Nanobody design against a Bacteroidota nucleotidyltransferase domain

The target was a polymerase beta nucleotidyltransferase domain-containing protein from Bacteroidota.

Target sequence: MKLTLEQIDQIKIFFSDKPVKKVYLFGSYARGEANENSDVDLLIDWDYSRIIGLDYVFWWEEIKELLHKDVDFVSLKYVSPLIENYVNEDKILIYEA

Starting nanobody, numbered sequentially along the chain: QVQLQESGGGLVQPGGSLRLSCAASGFSSGRFIDNWVRQAPGEGREWVSSIDNSDGSTYYADSVKGRFTIARDNVKNTLYLLMDSLKSDDTAVYYCARRDFDVDGTGKETMSWGQGTQVTVSS

Predicted structure:
């Protein structure tokens, strides 16, 4: 199972007013191996030159409601090299500021 | 999983000072941002200040710049908010929150919250 074009468009619109440089999809949805209970895994390159505030938790709750799925955020700045290798094998760019 | 507990709230006169503490216990990767957030009666939550543990960078909302100072004592694993020149508008419940970027080696982020501490500024 993959995300629909509509769901991808919802993600693009959602991040368009957030302090991000790029957002990638990775994991089972990126590989086409997801089921309806699978988490949506997003790798986020945050724009730390803009104000970083509280709203991250609210954004996380909002995108879960928008997609009707569990969503995991992974921040590119803090990911370890071993995990980065696994993410780089399947990541798909879905938003660029 | 990190557990957070605030203390140091109370009643203070306008122009006064107060120091809030947030003690952290439990495991953390060392890669986190600690935050102070406040909620006034009948209002939404307002971000106050953040400190990035990885590089020591600090950030403040415009409403508190020059009056509040965020600091961390890594030996005691304690976050502080030093509040000076307090105004009635600073009356709120103050929460500490930690955004932890990699609690279990998978890269998955978590957010942990304290229970809050009341600050009341009244003449």
């Amino acid at each position: 199972m993959k995300l629909t074009l509509e769901q991808i468009d919802q993600i693009k619109i959602f991040f368009s007013d957030k302090p991000v440089k790029k957002v990638y999809l990775f994991g089972s949805y990126a590989r086409g191996e997801a089921n309806e209970n699978s988490d949506v895994d997003l790798l986020i390159d945050w724009d730390y030159s803009r104000i970083i505030g509280l709203d991250y938790v609210f954004w996380w709750e909002e995108i879960k409601e928008l997609l009707h799925k569990d969503v995991d955020f992974v921040s590119l700045k803090y990911v370890s090299p071993l995990i980065e290798n696994y993410v780089n094998e399947d990541k798909i760019l879905i938003y660029e500021a | 999983q990190v557990q957070l507990q605030e203390s140091g709230g109370g009643l203070v006169q306008p122009g006064g000072s107060l120091r809030l503490s947030c003690a952290a216990s439990g495991f953390s990767s060392g890669r986190f941002i600690d935050n102070w957030v406040r909620q006034a009666p009948g209002e939404g939550r307002e971000w106050v200040s953040s400190i990035d543990n990885s590089d020591g960078s600090t950030y403040y909302a415009d409403s508190v710049k020059g009056r509040f100072t965020i600091a961390r004592d890594n030996v005691k694993n304690t976050l502080y908010l030093l509040m000076d020149s307090l105004k009635s508008d600073d009356t709120a419940v103050y929460y500490c929150a930690r955004r932890d970027f990699d609690v279990d080696g998978t890269g998955k982020e978590t957010m942990s919250w304290g229970q809050g501490t009341q600050v009341t500024v009244s003449s």

All structures and binding effects described here were computed, not measured in a laboratory.

The first design, Gly30Pro + Arg99Lys + Phe101Ile + Thr106Ser, was predicted to stick less tightly than its parent, the starting nanobody. In the parent's CDR3, Arg99 lay against target Tyr56 and hydrogen-bonded to target Ser75, while Phe101 covered target Ser75 and Tyr78. Gly30 and Thr106 made little or no contact. The variant could not be placed reliably on the target, so the cause remained open.

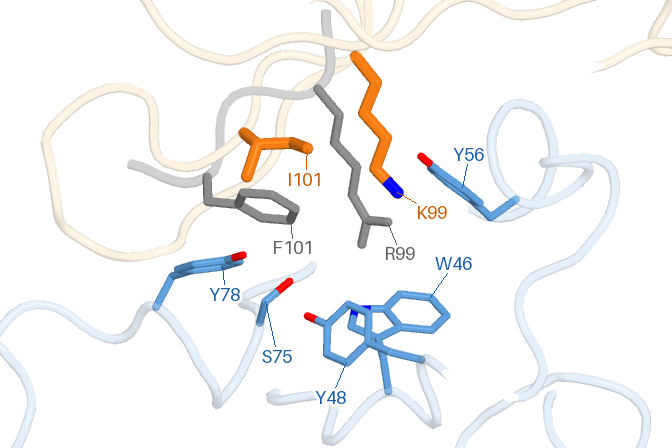
Arg99Lys and Phe101Ile near target Tyr56, Ser75 and Tyr78, with old side chains gray, new ones orange and target residues blue. Dashes in these pictures mark polar contacts in a single prediction; a bond that most other predictions lack is treated as absent in the text.

For Arg99Thr + Phe101Val + Lys108Ser + Glu109Leu, the predicted consequence was a loss in binding. These CDR3 mutations removed the side chains behind Lys108's salt bridge to target Asp72 and the hydrogen bonds from Arg99 and Glu109 to target Ser75. Losing that polar chemistry may have mattered, but no dependable complex emerged to show it.

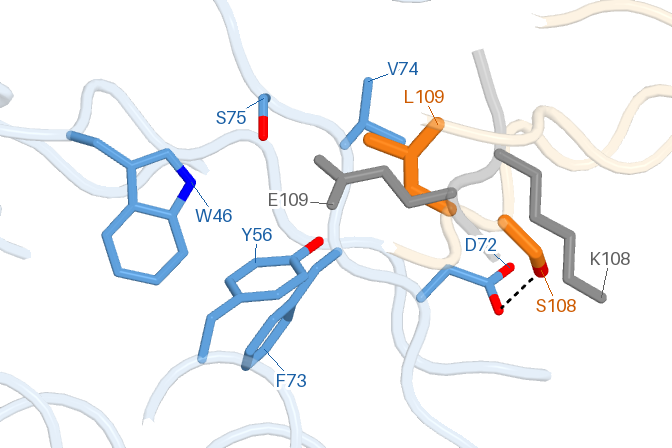
Glu109Leu and Lys108Ser beside target Asp72, Phe73, Val74 and Ser75.

Asp52Tyr + Ser54Met + Arg99Lys + Gly105Lys read as a loss in predicted affinity. In CDR2, Asp52 had hydrogen-bonded to target Tyr78, which Ser54 grazed, while Gly105 in CDR3 sat at the edge of target Ile83. These three binder positions all gained bulk, but the variant's placement was too uncertain to single out a cause.

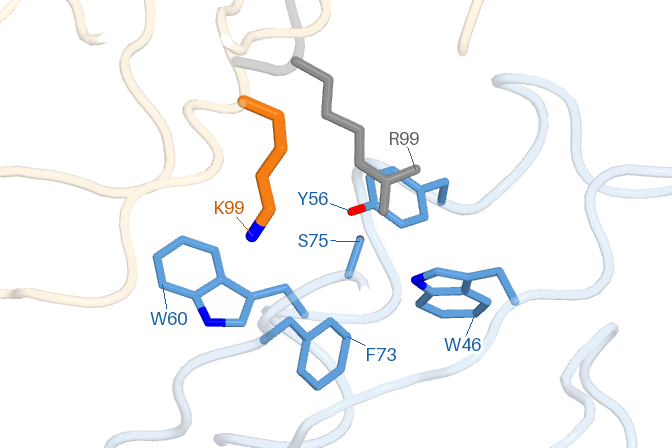
Arg99Lys among target Trp46, Tyr56, Trp60, Phe73 and Ser75.

Modelled engagement by the Asp52Tyr + Ser54Phe + Arg99Met + Met111Trp variant persisted about unchanged. Binder Phe54 packed against target Tyr78, Met99 stayed on target Tyr56, and Trp111 reached beyond target Val57 to Tyr56 and Trp60. However, hydrogen bonds to target Tyr78 and Ser75 disappeared, perhaps offsetting the added packing. The starting nanobody remained the parent.

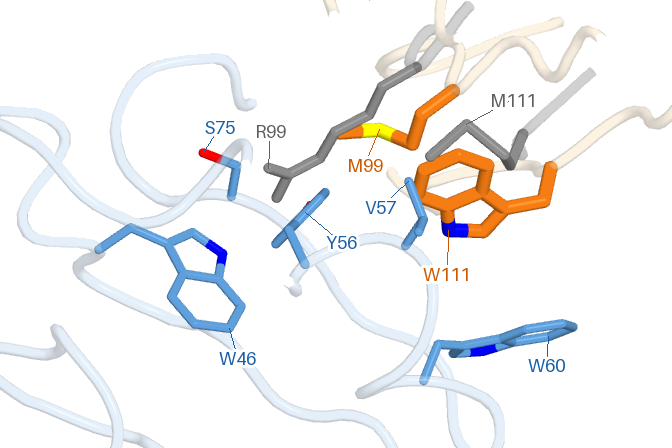
Met111Trp and Arg99Met with target Tyr56, Val57, Trp60 and Ser75.

With Ile33Val + Ser54Gly + Phe101Thr + Thr106Ser, the binder's engagement was expected to be enhanced, and this design became the parent. Every mutation shrank a side chain. Binder positions 33 and 54 stopped brushing target Tyr78, Thr101 kept that tyrosine but left target Ser75, and Ser106 lightly touched target Val74, Val79 and Ile83.

The binder also shifted, bringing Val103 onto target Tyr78. Asp52 and Arg99 lost their hydrogen bonds, and Arg31 moved its bond from the backbone of target Tyr78 to the side chain, approaching the like-charged target Lys77. Less bulk may have allowed a better seating, though no single mutation could be credited.

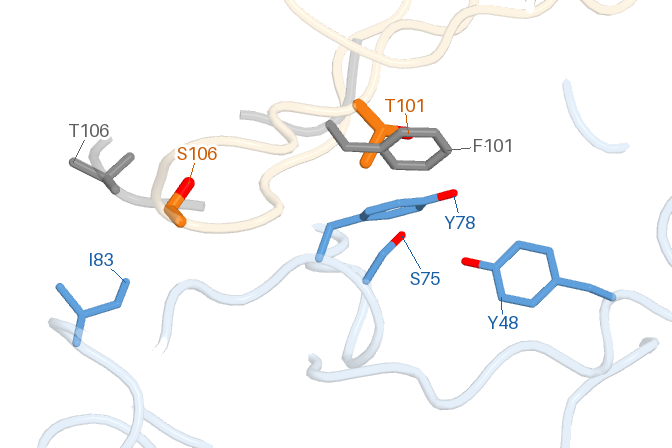
Phe101Thr and Thr106Ser near target Ser75, Tyr78 and Ile83.

Put simply, Tyr59Leu was predicted to loosen the binder's hold. This CDR2 tyrosine only skimmed target Ile52, yet the leucine variant had no convincing binding mode. So faint a contact did not explain the loss.

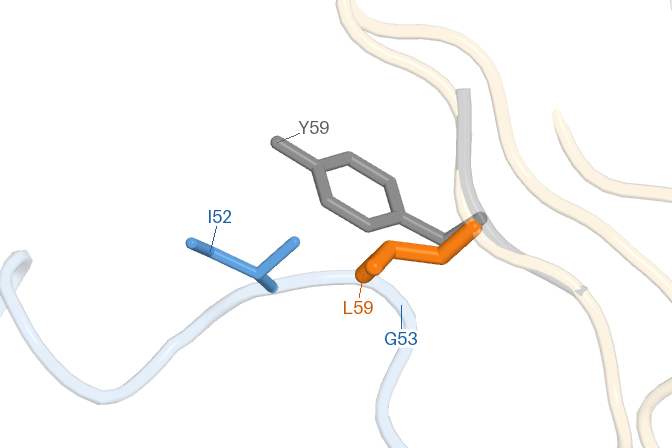
Tyr59Leu, overlaid on the parent's pose, near target Ile52 and Gly53.

Arg99Leu + Asp102Leu + Ser106Met + Gly107Met brought a large predicted loss in complex formation. In the parent, Arg99 rested on target Tyr56, Asp102 and Ser106 made glancing contacts, and the backbone of Gly107 hydrogen-bonded to that of target Ser75. The variant found no reliable placement. Loading CDR3 with hydrophobic side chains may have disturbed its close backbone approach.

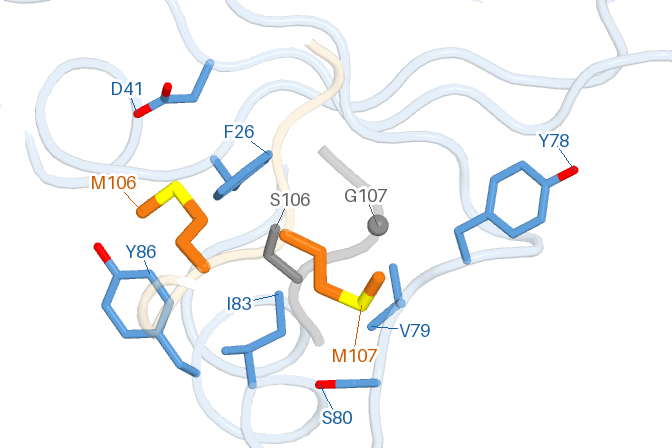
Gly107Met and Ser106Met near target Tyr78, Val79, Ser80 and Ile83.

The computed reading of Asp104Gly was a gain in affinity, and the mutation was carried forward. Asp104 in CDR3 had merely brushed target Ser80, whereas Gly104 formed a backbone-to-backbone hydrogen bond with target Tyr78. Binder Arg99 also gained a hydrogen bond to target Tyr56. Glycine permits backbone angles that other residues disfavor, which plausibly let the loop turn toward the target.

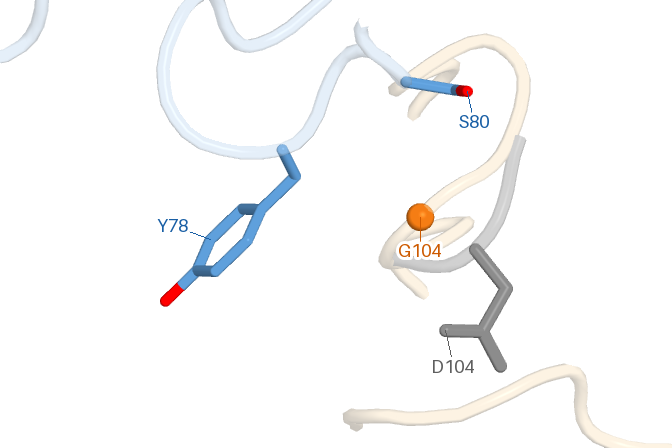
Asp104Gly beside target Tyr78 and Ser80.

Predicted engagement by the Arg99Ile + Asp102Tyr + Ser106Met + Met111Phe variant waned sharply. Isoleucine could not reproduce Arg99's hydrogen bond to target Tyr56, and a rigid ring replaced the flexible Met111 that had fitted against target Tyr56, Val57 and Trp60. Without a trustworthy complex, these effects could not be separated from the added bulk at binder positions 102 and 106.

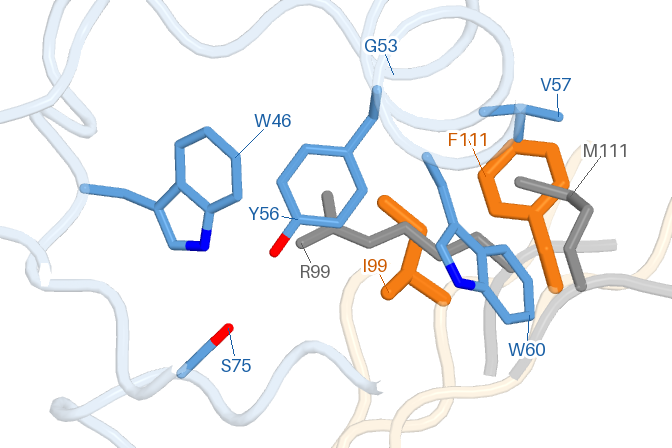
Met111Phe and Arg99Ile among target Tyr56, Val57 and Trp60.

When the binder took on Asn35Ile + Ser50Gly + Arg99Lys + Gly105Ala, its predicted engagement was greatly enhanced, making this the new parent. In CDR1, Asn35 had contacted target Val57, while Ile35 spanned target Leu54, Tyr56 and Val57. Gly50 in CDR2 just reached target Leu54, where serine had made no lasting contact. Lys99 gave up arginine's hydrogen bond but lay along target Tyr56 and Trp60, and Ala105 kept glycine's backbone bond to target Ser80.

In the framework, Val37 gained target Val57, and Trp47 gained packing and a hydrogen bond with target Asp55, although Glu109 in CDR3 stopped packing against target Trp60. A nonpolar side chain facing this hydrophobic patch, with room made at binder position 50, was a plausible explanation, but the mutations were not tested separately.

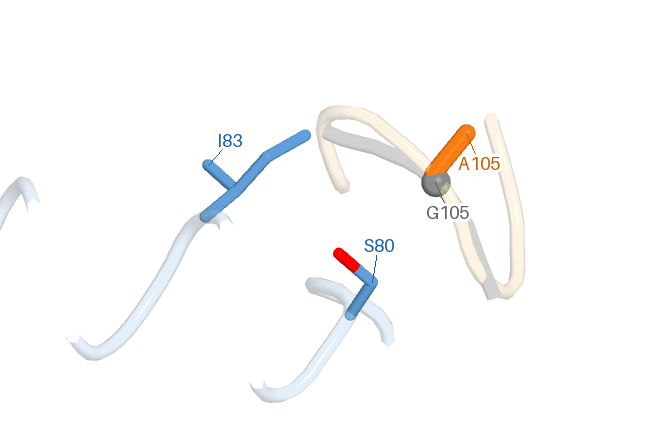
Gly105Ala beside target Ser80 and Ile83.

Gly50Ser + Lys99Phe + Thr101Ile + Ser106Thr was predicted to make the binder stick far less tightly. It added bulk at Gly50, near target Leu54, and at Thr101, on target Tyr78. It also enlarged Ser106 and replaced the pliable Lys99 with a ring. Crowding was possible, but no well-defined complex was available to confirm it.

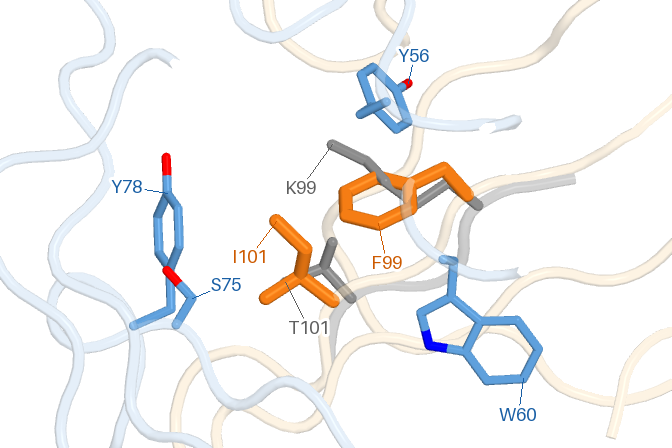
Lys99Phe and Thr101Ile with target Tyr56, Trp60, Ser75 and Tyr78.

For Val33Trp + Ala97Val + Lys99Val + Glu109Tyr, the computed consequence was a large loss in binding. Trp33 settled on target Leu54, Val97 met target Val57, and Tyr109 kept hydrogen bonds to target Trp46 and Phe73 while adding aromatic packing. However, Val99 did not reach target Trp60, binder position 109 lost its backbone bond to that tryptophan, Ile35 left target Tyr56, and Val37 and Trp113 left target Val57. The new contacts seemed to displace more useful ones.

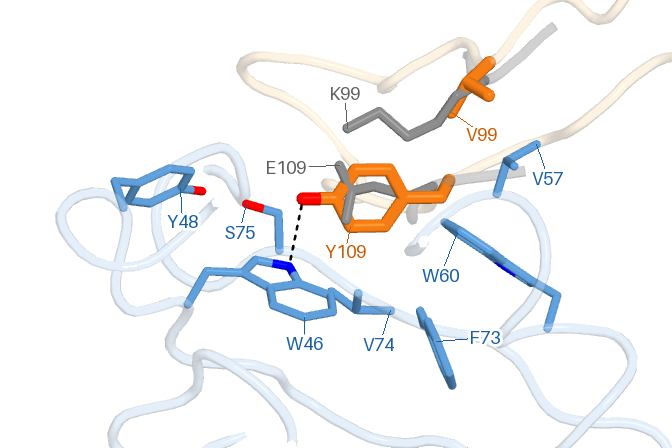
Glu109Tyr and Lys99Val among target Trp46, Trp60, Phe73 and Ser75.

Lys99Tyr alone read as a steep fall in predicted affinity. The tyrosine contacted target Tyr56 and Val57, where lysine had contacted Tyr56 and Trp60. Ile35 again left target Tyr56, Val37 left target Val57, and Glu109 lost its backbone bond to target Trp60. Although binder Trp47 gained target Phe58, the new ring apparently upset the fit of its neighbors.

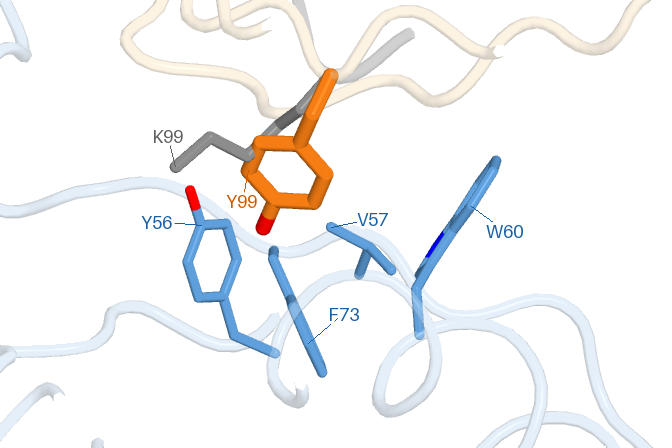
Lys99Tyr with target Tyr56, Val57, Trp60 and Phe73.

Modelled engagement by the Val33Leu + Gly50Met + Gly107Arg + Thr110Asn variant dropped markedly. Val33 and Thr110 had only grazed target Tyr56 and Trp60, respectively. Long side chains now replaced both the glycine near target Leu54 and the glycine bonded to the backbone of target Ser75. They may have lacked room, though the variant gave no credible complex to inspect.

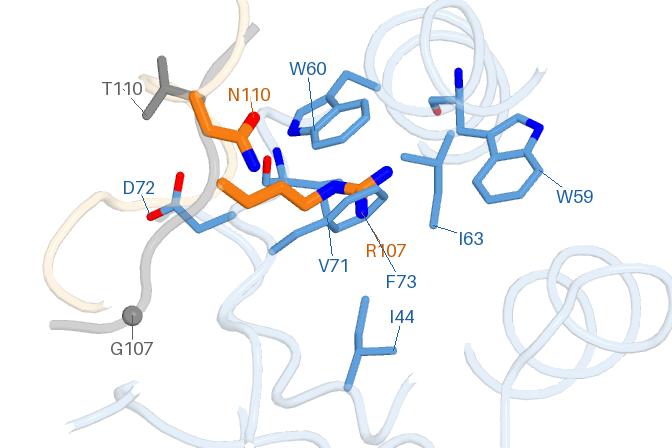
Gly107Arg and Thr110Asn, overlaid on the parent's pose, near target Trp60, Asp72 and Phe73.

With Gly50Pro, engagement was expected to be severely impaired. Proline packed against target Leu54 more fully than glycine had, but binder Ile35, Val37 and Trp47 lost their respective contacts with target Tyr56, Val57 and Gly53. Its ring and restricted backbone may have kept this face of the nanobody from seating closely.

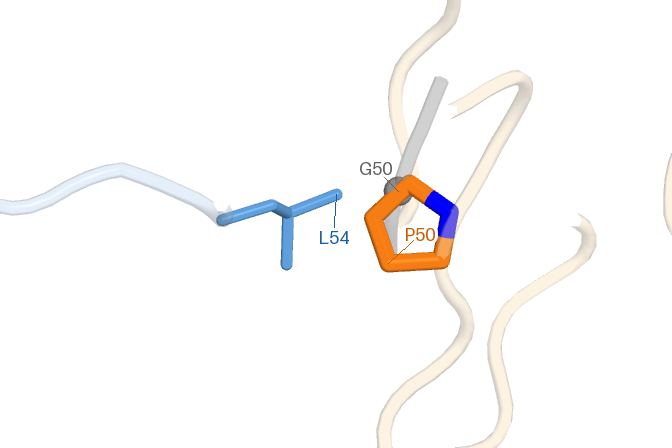
Gly50Pro beside target Leu54.

In short, Arg31Lys + Asp102Pro + Ala105Pro + Gly107Asp gave a much weaker predicted hold. Arg31 and Asp102 had been marginal neighbors of target Tyr78. The clearer changes lay further along CDR3, where positions 104, 105 and 107 lost their backbone bonds to target Tyr78, Ser80 and Ser75. Val103 also left target Tyr78, and Ile35 left target Tyr56. Proline stiffens a loop and has no amide hydrogen to donate, which may have contributed. New packing on target Trp60 and Glu61 did not compensate.

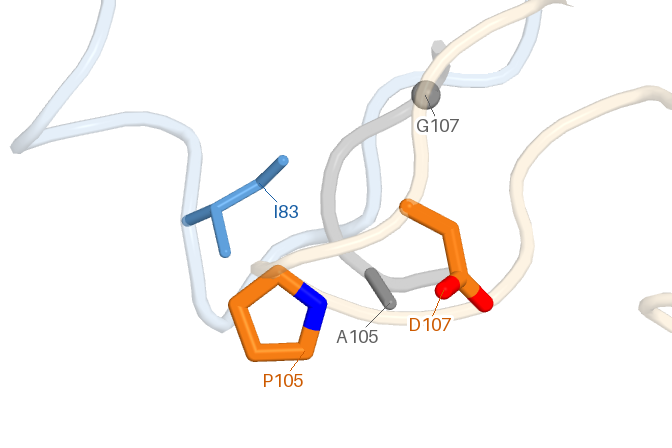
Gly107Asp and Ala105Pro near target Ile83, with the parent overlaid on the new pose.

Thr101Arg + Gly104Leu + Ala105Leu + Gly107Tyr produced a large predicted loss in complex formation. Arg101 stayed on target Tyr78 and Tyr107 packed against target Val74 and Ile83, but the leucines only skimmed target Leu82 and Ile83. The same backbone bonds vanished, along with Val103's packing on target Tyr78 and Glu109's contacts with target Trp46 and Ser75. Side-chain packing appeared to be a poor substitute for backbone pairing here.

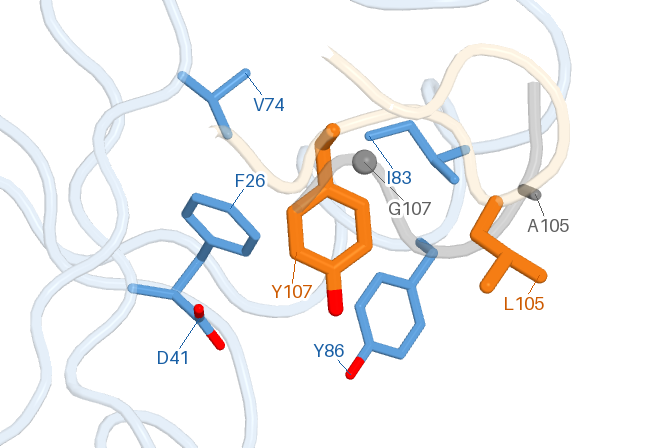
Gly107Tyr and Ala105Leu near target Val74, Ile83 and Tyr86, with the parent overlaid on the new pose.

The reading for Glu109Arg was a major loss in predicted affinity. Glu109 had hydrogen-bonded to target Trp46, rested on target Ser75 and bonded through its backbone to target Trp60 and Phe73. The variant could not be positioned with confidence. Arginine is longer, oppositely charged and a hydrogen-bond donor, so it probably suited this site poorly.

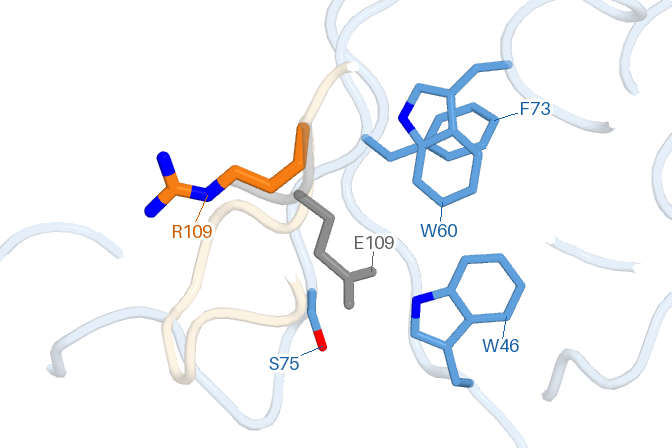
Glu109Arg, overlaid on the parent's pose, among target Trp46, Trp60, Phe73 and Ser75.

Computed engagement by the Gly107Phe variant weakened greatly. Phe107 nestled among target Trp46, Tyr56, Trp60 and Phe73, but the binder shifted. Position 107 now bonded through its backbone to target Asp72 and Phe73, and Ala105 took over the pairing with target Ser75. Ile35 and Lys99 left target Tyr56, and Val37 left target Val57. Burying the ring seemingly pulled CDR3 out of register at the expense of the wider interface.

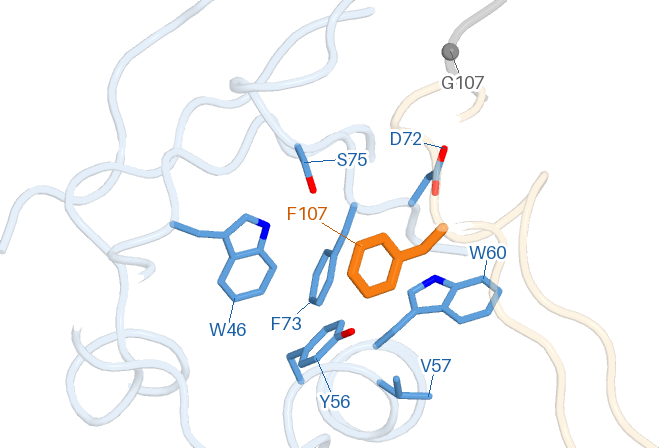
Gly107Phe among target Trp46, Tyr56, Trp60 and Phe73, with the parent overlaid on the new pose.

The best design overall carried Ile33Val + Asn35Ile + Ser50Gly + Ser54Gly + Arg99Lys + Phe101Thr + Asp104Gly + Gly105Ala + Thr106Ser. It was predicted to bind far better than the starting nanobody, with a confidently modelled interface.

Final sequence: QVQLQESGGGLVQPGGSLRLSCAASGFSSGRFVDIWVRQAPGEGREWVSGIDNGDGSTYYADSVKGRFTIARDNVKNTLYLLMDSLKSDDTAVYYCARKDTDVGASGKETMSWGQGTQVTVSS

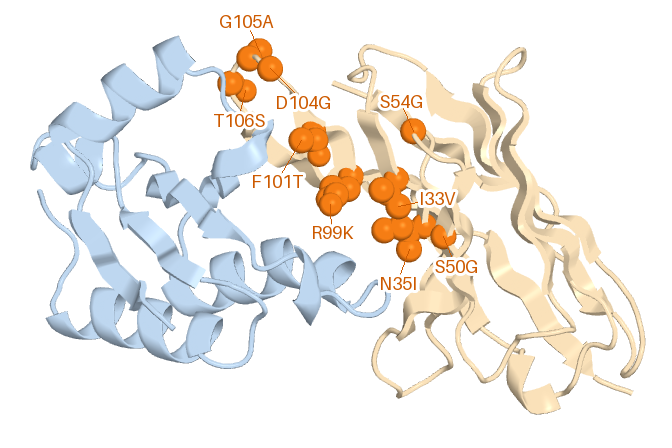
The whole final complex, with the target pale blue, the binder pale orange and side chains that differ from the start as orange spheres.

The predictions favored a close, largely hydrophobic fit over target Leu54, Tyr56, Val57, Phe58 and Trp60. Binder Ile35, Val37 and Met111 supplied nonpolar side chains, and Trp47, Tyr59 and Trp113 supplied aromatic ones. This fit went with glycine at binder position 50 and a long, flexible side chain at 99, where lysine far outperformed tyrosine, although lysine had also appeared in two early losing combinations. Positive charges at binder Arg45 and Lys108 formed salt bridges with target Glu61 and Asp72.

They also favored a slim CDR3 able to pair backbone to backbone, with Gly104, Ala105, Gly107 and Glu109 meeting target Tyr78, Ser80, Ser75 and Phe73, respectively. The modest side chains of Thr101 and Val103 covered target Tyr78, and Glu109 offered a hydrogen-bond acceptor to target Trp46. The models disfavored bulky residues across binder positions 104 to 107, proline at 50, leucine at 59 and arginine at 109, though within that CDR3 stretch only position 107 was enlarged on its own. Extra local packing repeatedly failed to improve predicted binding when it cost the backbone pairing or the contacts on target Tyr56 and Val57.